# Side chains at the interface with SKP1-like protein 1A

A tryptophan near the C-terminus of SKP1-like protein 1A, from Pentapetalae, marks one end of a site built from hydrophobic helix faces and partly charged loops. Here a 93-residue helical minibinder is varied against that site. All structures and outcomes below are model predictions, not experimental results.

Target sequence: MSSAKKIVLLSSDGEKFEVDEAVARQAQVLKNMIEDGCADDVIPLPVAKAKTLALVFQYCKKHVEDKDAKEELDSFDAEFMKIDTTTLYHLITTANYLEVKGLMELCCQTVANSIKGKSVEAMREMFHIRNSDFTPEEEEEIRNTNPWAFD

Starting binder: MSERERERRRRRERGRGESPEFAKIFLSVYKILYKDAMKEIEEAKKSGDDEKAKSKKEEFKKLVKKLFEVFYDVPDFKELINLLSKFKKKFLQ

The two are predicted to dock like this:
């Protein structure tokens, strides 16, 4: 609906864009800033590039506009999650930083749904988890204390 | 503890505030898997299908094992191991 106030954001790659206050308030971090009177100037969001922020606020906008339309939101969410794993990772990171709880839950549900069909290596690549920083001694202790996970 | 081991520990601790908090991701996914598994197990028990209830419990254990294998070496995982150890004794036995 009509929102008189725009919140101006700055992405990590230098793009400025405006979001309606009602949409911005779906992000708890931004809601807190608005309520504290700290949202009158451009808000830098170094966590994400403009492409990722656009997706986050597309999600937020739909959930504001159709908040009472459960079937419409379920359909939107399903289509919204038809994304590659790199995009999913960036959405999780950004949703966590901005505290967009619905989006974080949706992304984690998508991870939970996919775990049956993906290898451990594919899942680790999705989260950019590299080789262990643990020493061989630390690895052995983890194996000895968690034998159920490594047989 | 060697100086190299102390540096590795400090490095893991520094990453905690800037990363996506892998412990939070793990816990969120775990809670979803747990809720779905408990629903399926309870439905199977209510219908008297003990074999299906047992099968769904084993499926859940496999998924938790896979989730652990994905995240076992992330910096903030030790806090979650304690929670999983309590739950593992209660559920996975």
């Amino acid at each position: 609906m009509s929102s008189a106030k725009k919140i101006v954001l700055l992405s990590s790659d230098g793009e400025k864009f405006e979001v309606d206050e009602a949409v911005a308030r779906q992000a708890q971090v931004l809601k807190n800033m608005i309520e504290d009177g700290c949202a009158d100037d451009v808000i830098p969001l170094p966590v994400a590039k403009a492409k990722t922020l656009a997706l986050v606020f597309q999600y937020c906008k739909k959930h504001v506009e159709d908040k009472d339309a459960k079937e419409e939101l379920d359909s939107f969410d399903a289509e919204f999650m038809k994304i590659d794993t790199t995009t999913l990772y960036h959405l999780i990171t950004t949703a966590n930083y901005l505290e967009v709880k619905g989006l974080m839950e949706l992304c984690c549900q998508t991870v939970a749904n996919s775990i049956k069909g993906k290898s451990v290596e594919a899942m680790r690549e999705m989260f950019h988890i590299r080789n262990s920083d643990f020493t061989p001694e630390e690895e052995e202790e983890i194996r000895n204390t968690n034998p159920w996970a490594f047989d | 503890m060697s100086e190299r081991e102390r540096e590795r520990r400090r490095r893991r601790e520094r990453g905690r505030g800037e990363s996506p908090e892998f412990a939070k991701i793990f816990l969120s996914v775990y809670k979803i898997l747990y809720k779905d598994a408990m629903k399926e197990i309870e439905e199977a028990k209510k219908s008297g299908d003990d074999e299906k209830a047992k099968s769904k419990k084993e499926e859940f254990k496999k998924l938790v094992k896979k989730l652990f294998e994905v995240f076992y070496d992330v910096p903030d995982f030790k806090e979650l191991i304690n929670l999983l150890s309590k739950f593992k004794k209660k559920f996975l036995q």

Each step alters the running best, initially the starting binder, and is compared with it. Changed positions always belong to the binder.

## Step 1

How is the predicted favourability of binding affected by P to Y at position 20, V to M at 29, E to W at 69 and Y to M at 72? It falls sharply, and the changes are dropped.

In helix 2, Y20 loses proline's contact with target Y89, while M29 keeps valine's partners. In helix 3, W69 reaches beyond target V120 to A149 and F150, but M72 gives up tyrosine's hydrogen bond to target E139 and its contact with I142. The losses may outweigh the gain, though no change is isolated.

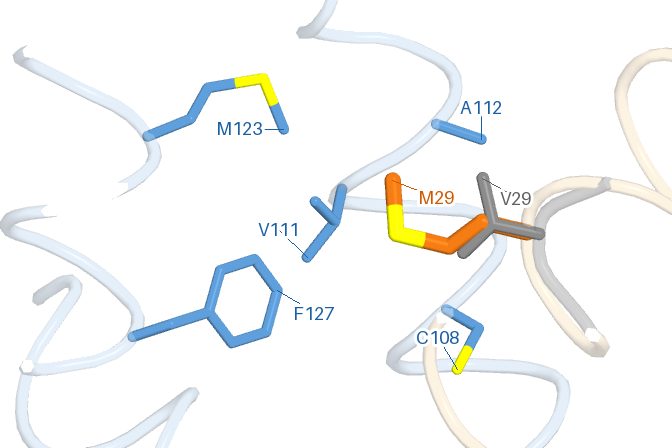
V to M at position 29 beside target C108, V111, A112, M123 and F127, with the old side chain gray, the new one orange and target residues blue. Throughout, dashed lines are the polar contacts of just the one model drawn; the description keeps to bonds found in a majority of the models.

## Step 2

With V to I at position 64, does the binder become less sticky in the model? No, it is about equally sticky, so valine stays.

This helix 3 valine only grazes target W148, and isoleucine finds no lasting partner. Binder R12 also loses target F134 and E138, apparently at little cost.

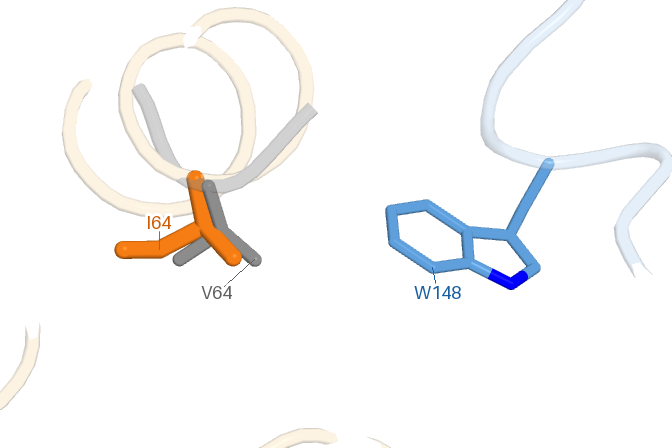
V to I at position 64, with target W148.

## Step 3

Would R to Y at position 8, P to N at 20, V to W at 70 and D to H at 73 improve predicted binding? No, they are a major setback and are discarded.

The model cannot place this binder reliably. Previously, R8 met target T135, P20 met Y89, V70 nestled against V120, M123 and R124, and D73 formed a salt bridge with R124. Tryptophan may overfill valine's space, and histidine lacks aspartate's negative charge, but the blame cannot be divided.

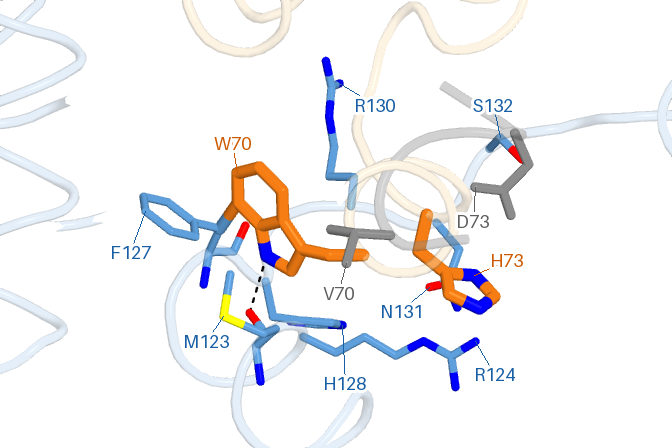
V to W at position 70 and D to H at 73, near target M123, R124, F127 and S132.

## Step 4

With E to Q at position 21, K to E at 24, D to N at 36 and F to L at 68, is the binder predicted to be tighter or looser? Neither, and the running best stands.

In helix 2, Q21 gains a hydrogen bond to the backbone of target T93, E24 loses lysine's bond to N96, and position 36 still just brushes Q109. L68 keeps target A149 but loses N146, W148 and F150, while binder I81 picks up N146 and W148. Gains and losses may cancel.

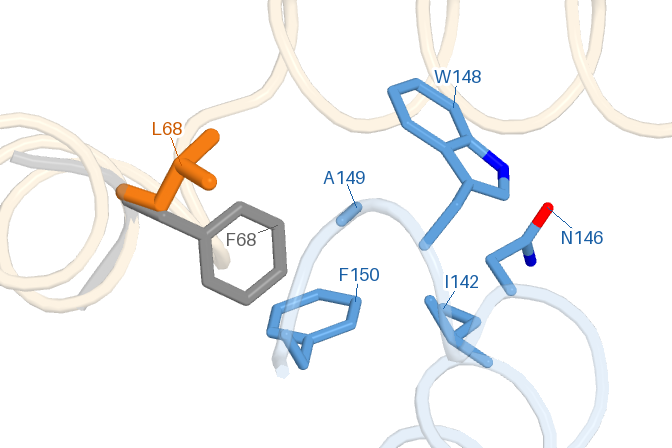
F to L at position 68, with target I142, N146, W148, A149 and F150.

## Step 5

Is L to M at position 63 harmful or helpful to the modelled complex? It is roughly neutral, and leucine is retained.

From helix 3, leucine rests against target K116, and methionine also reaches I115. Both are flexible, nonpolar side chains of similar size, and the extra reach brings no evident benefit.

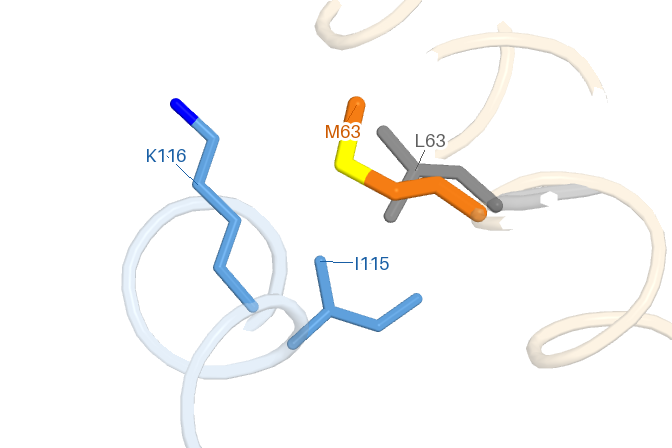
L to M at position 63, with target I115 and K116.

## Step 6

What happens to predicted binding with L to E at position 33, E to F at 59, Y to M at 72 and K to E at 88? It becomes far less favourable, so none is kept.

The salt bridge to target K116 passes from binder E59 to E33, and F59 has no stable partner. M72 trades target E139 and I142 for R143, while position 88 stays beside W148. Placing a charge against target A112, where L33 sat, may be costly, but that is only one possible cause.

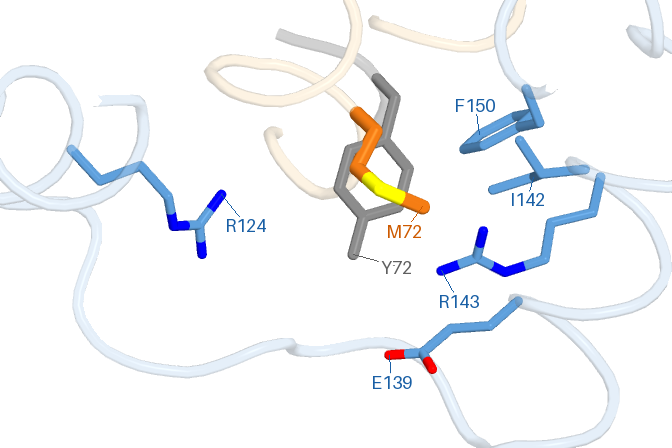
Y to M at position 72, with target R124, E139, I142, R143 and F150.

## Step 7

Does D to E at position 73 make the binder less sticky in the prediction? Yes, so aspartate stays.

In the loop after helix 3, D73 forms a salt bridge with target R124 and touches S132 and F134. Glutamate loses the bridge and F134 while remaining near the like-charged target E139. The charge is unchanged, so the extra methylene probably misplaces the carboxylate.

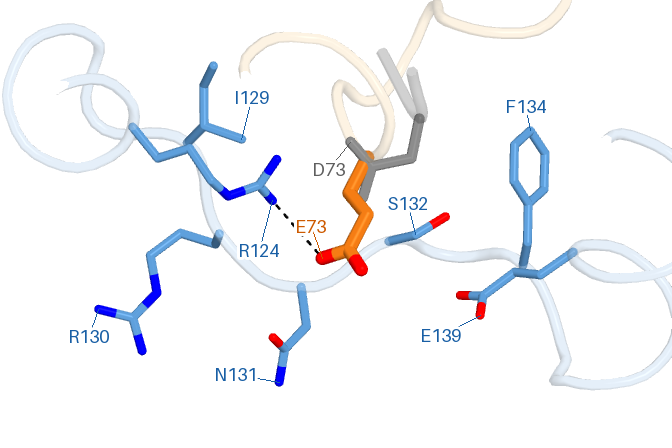
D to E at position 73, near target R124, S132, F134 and E139.

## Step 8

Would swapping in L to V at position 67 improve the modelled hit? No, it is a setback, and leucine remains.

Both side chains touch target I115 from helix 3, although binder Y72 now loses target F150. Valine is shorter and less suited to a helix, so it may fit this spot less well. The local contacts alone do not explain the result.

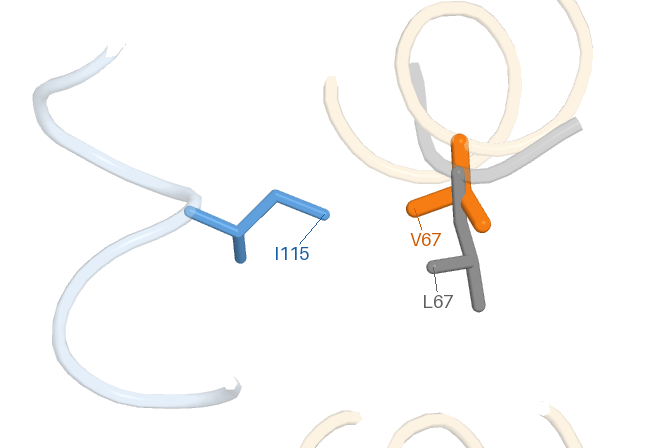
L to V at position 67, with target I115.

## Step 9

Do R to S at position 12, E to L at 21, L to E at 63 and F to L at 68 give a tighter or looser predicted binder? Neither, and they are not carried forward.

S12 loses arginine's contacts with target F134 and E138, and E63 only skims I115 and K116. L21 settles against target N96. L68 holds target W148 and A149, while binder F77 and I81 reach F150 and W148. As in step 4, other residues may compensate for the missing ring.

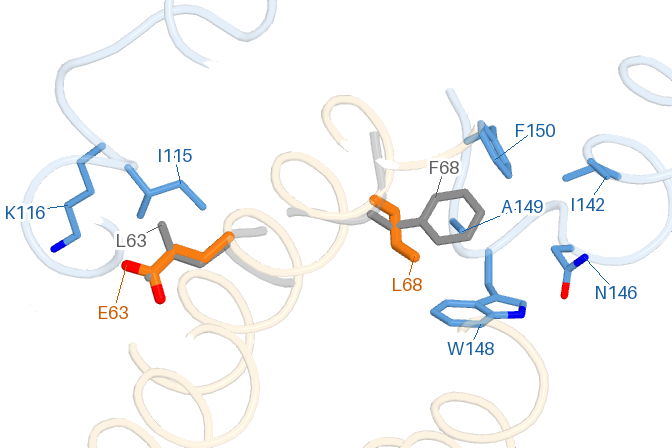
F to L at position 68 and L to E at 63, with target I115, K116, W148, A149 and F150.

## Step 10

Does R to E at position 12 harm or help the predicted complex? It makes little difference, so arginine stays.

Reversing this helix 1 charge removes the salt bridge with target E138 and the contact with F134. The bridge apparently contributes little, as is common for ion pairs exposed to water.

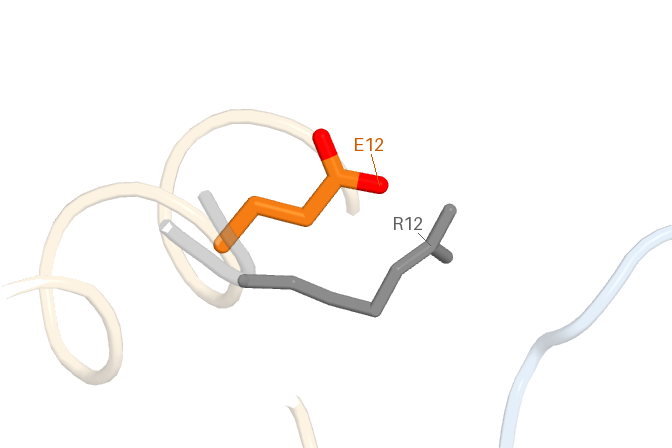
R to E at position 12, with the old binder laid onto the new pose and no target residue close enough to draw.

## Step 11

How does E to G at position 5 affect the computed favourability of binding? It is essentially unaffected, and glutamate is retained.

E5 makes only glancing contact with target T135, and glycine has no steady partner. Binder R12 again lets go of target F134 and E138, further suggesting that these helix 1 contacts are dispensable.

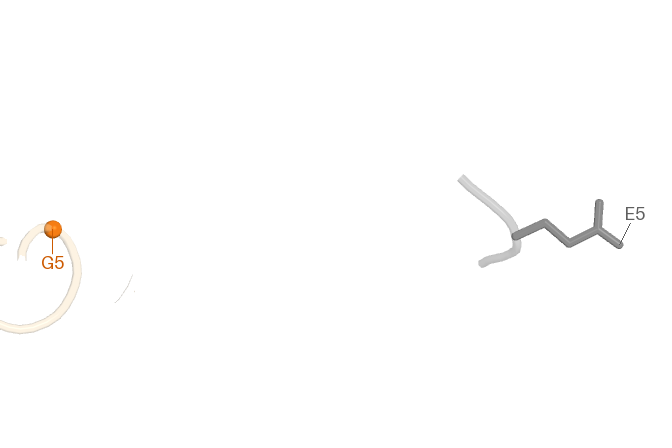
E to G at position 5, with the old binder laid onto the new pose and no target residue close enough to draw.

## Step 12

With L to Y at position 67, is the binder predicted to become less sticky? Yes, and the change is dropped.

Tyrosine still meets target I115, but neighbouring contacts lapse: binder K65 with target W148, K66 with I115, and F68 with N146. The bulky ring may disturb the seating of helix 3. Together with step 8, this suggests a space sized for leucine.

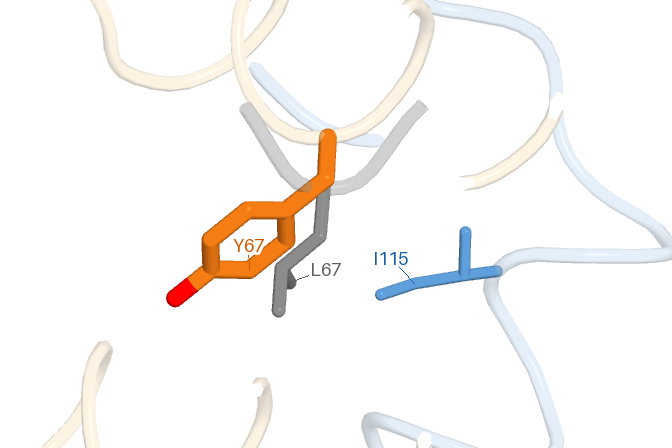
L to Y at position 67, with target I115.

## Step 13

Would I to D at position 25, V to I at 70, Y to A at 72 and D to L at 73 improve the predicted hit? No, they are a large setback and are set aside.

No dependable binding arrangement emerges. Aspartate puts a charge where I25 lay against target I92 and F127, and isoleucine adds bulk where V70 met V120 and M123. Alanine removes the ring beside target I142 and F150, and leucine cannot pair with R124. Any of these could contribute.

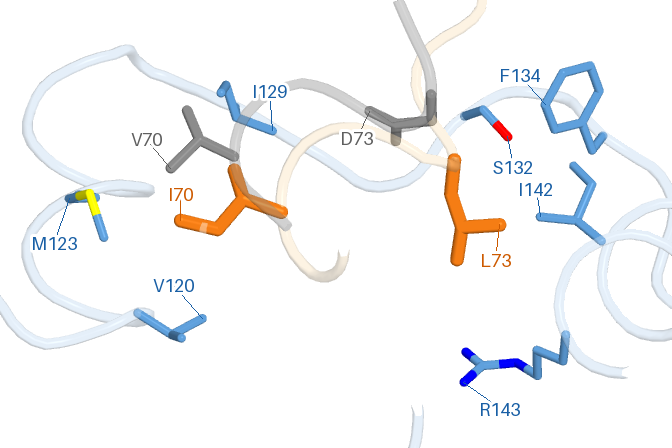
D to L at position 73 and V to I at 70, near target V120, M123, I129, S132 and F134.

## Step 14

Is the variant with E to L at position 69 a tighter or looser binder in the model? Tighter, and it becomes the running best.

Glutamate touches only target V120, whereas leucine spans V120, A149 and F150. Nearby, binder D73 gains a hydrogen bond to target S132. Covering this hydrophobic patch with a nonpolar side chain probably explains the gain. Tryptophan reaches the same patch in step 1, but the accompanying changes obscure its effect.

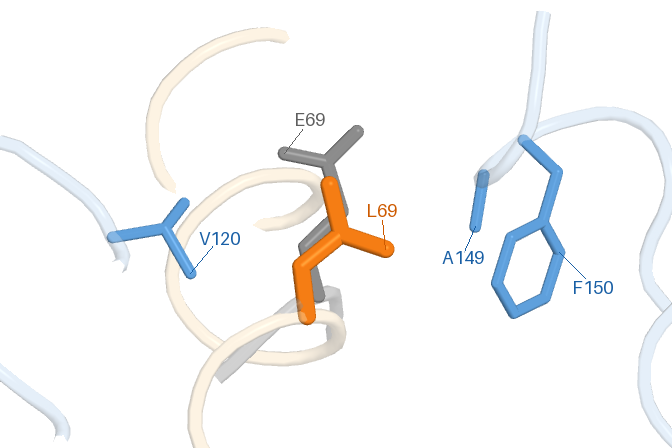
E to L at position 69, with target V120, A149 and F150.

## Step 15

Are R to K at position 4, E to I at 7, Y to K at 72 and K to F at 88 harmful or helpful to the predicted complex? Helpful, and all four join L69 in the running best.

Positions 4 and 7 stay clear of the target. K72 keeps target I142 and F150 but loses F134 and E139. In helix 4, F88 gives up lysine's hydrogen bond to the backbone of target T145 and offers an aromatic partner to W148.

The binder also resettles. Its R16 meets target Y89, G17 makes a backbone hydrogen bond with F127, and E18 meets I129, while some helix 2 contacts lapse. No single change can claim the gain.

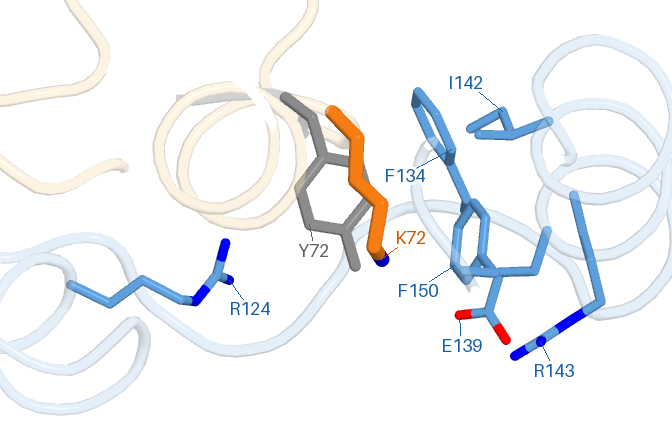
Y to K at position 72, near target F134, E139, I142 and F150.

## Step 16

How does predicted binding respond to I to V at position 25, F to Y at 26, L to D at 84 and F to Y at 88? It becomes less favourable, so the running best stands.

V25 trades target I92, T93 and N96 for F127. Y26 loses target I115 and F127, and neither D84 nor Y88 holds on to W148. The binder moves, and its residues 16 to 18 lose their new contacts. Added polarity may suit these hydrophobic surfaces poorly, though the changes are not separated.

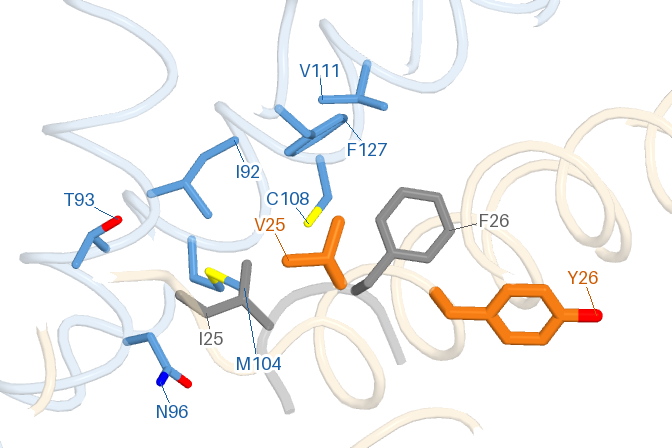
I to V at position 25 and F to Y at 26, near target I92, T93, N96 and F127.

## Step 17

Does S to K at position 85 leave the binder less sticky in the model? Yes, so serine stays.

The small helix 4 serine lies against target W148, a contact the long, charged lysine does not maintain. The binder regains its earlier helix 2 contacts and loses those of residues 16 to 18. Serine may allow the close approach that this newer arrangement needs.

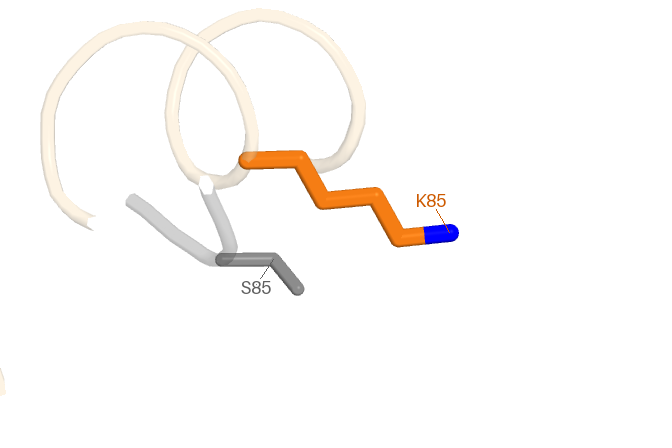
S to K at position 85, with the old binder laid onto the new pose and no target residue close enough to draw.

## Step 18

Would L to S at position 63 improve predicted binding? No, it is a setback, and leucine is kept.

L63 has no persistent target contact in the running best, and serine only brushes target I115 and K116. The binder shifts as in step 17. Methionine and glutamate, tolerated here in an earlier background, both favour helices more than serine does, so the cost may be structural. Direct contacts do not explain it.

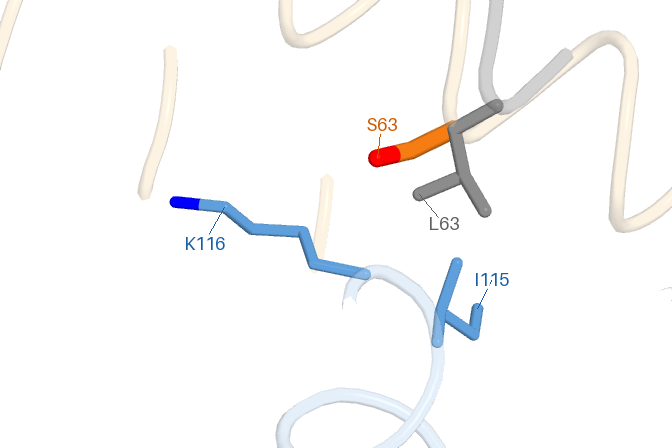
L to S at position 63, with target I115 and K116.

## The best design and what the target wants

The best design combines the changes of steps 14 and 15. It is predicted to bind far better than the start, with a confidently modelled interface.

Final binder: MSEKERIRRRRRERGRGESPEFAKIFLSVYKILYKDAMKEIEEAKKSGDDEKAKSKKEEFKKLVKKLFLVFKDVPDFKELINLLSKFFKKFLQ

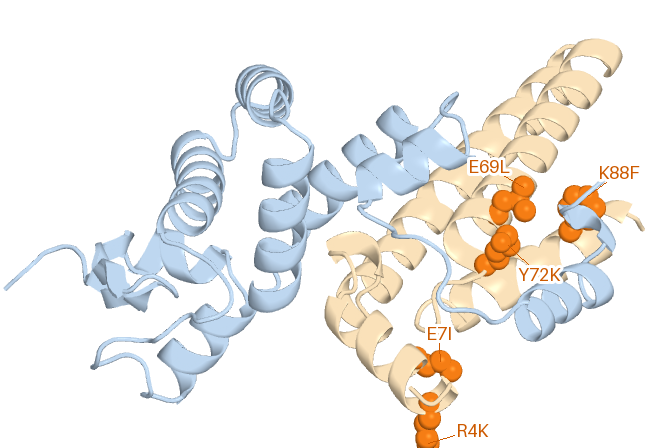
The whole final complex, with the target pale blue, the binder pale orange and side chains that differ from the start as orange spheres.

The predictions favour a broad nonpolar face. On binder helix 2, F22, I25, F26, V29, I32 and L33 cover target residues including Y89, I92, C108, A112, I115 and F127. On helix 3, they favour leucine at 67 over valine or tyrosine, and leucine over glutamate at 69, beside target V120 and F150. Binder V70 and F71 continue this face toward target M123 and I129.

Around target W148, the favoured design has F68, a small S85 and F88, although leucine is tolerated at 68 in combination and F88 is never tested alone. Binder K72 lies along target I142 and F150, and the short acid D73 pairs with target R124. The charge at binder position 12 appears to matter little.

The predictions argue against lengthening binder D73, or putting lysine at 85 or serine at 63. Less certainly, because the evidence comes from combined changes, they discourage charge at 25 and 33, extra bulk at 70, and added polarity at 26, 84 and 88.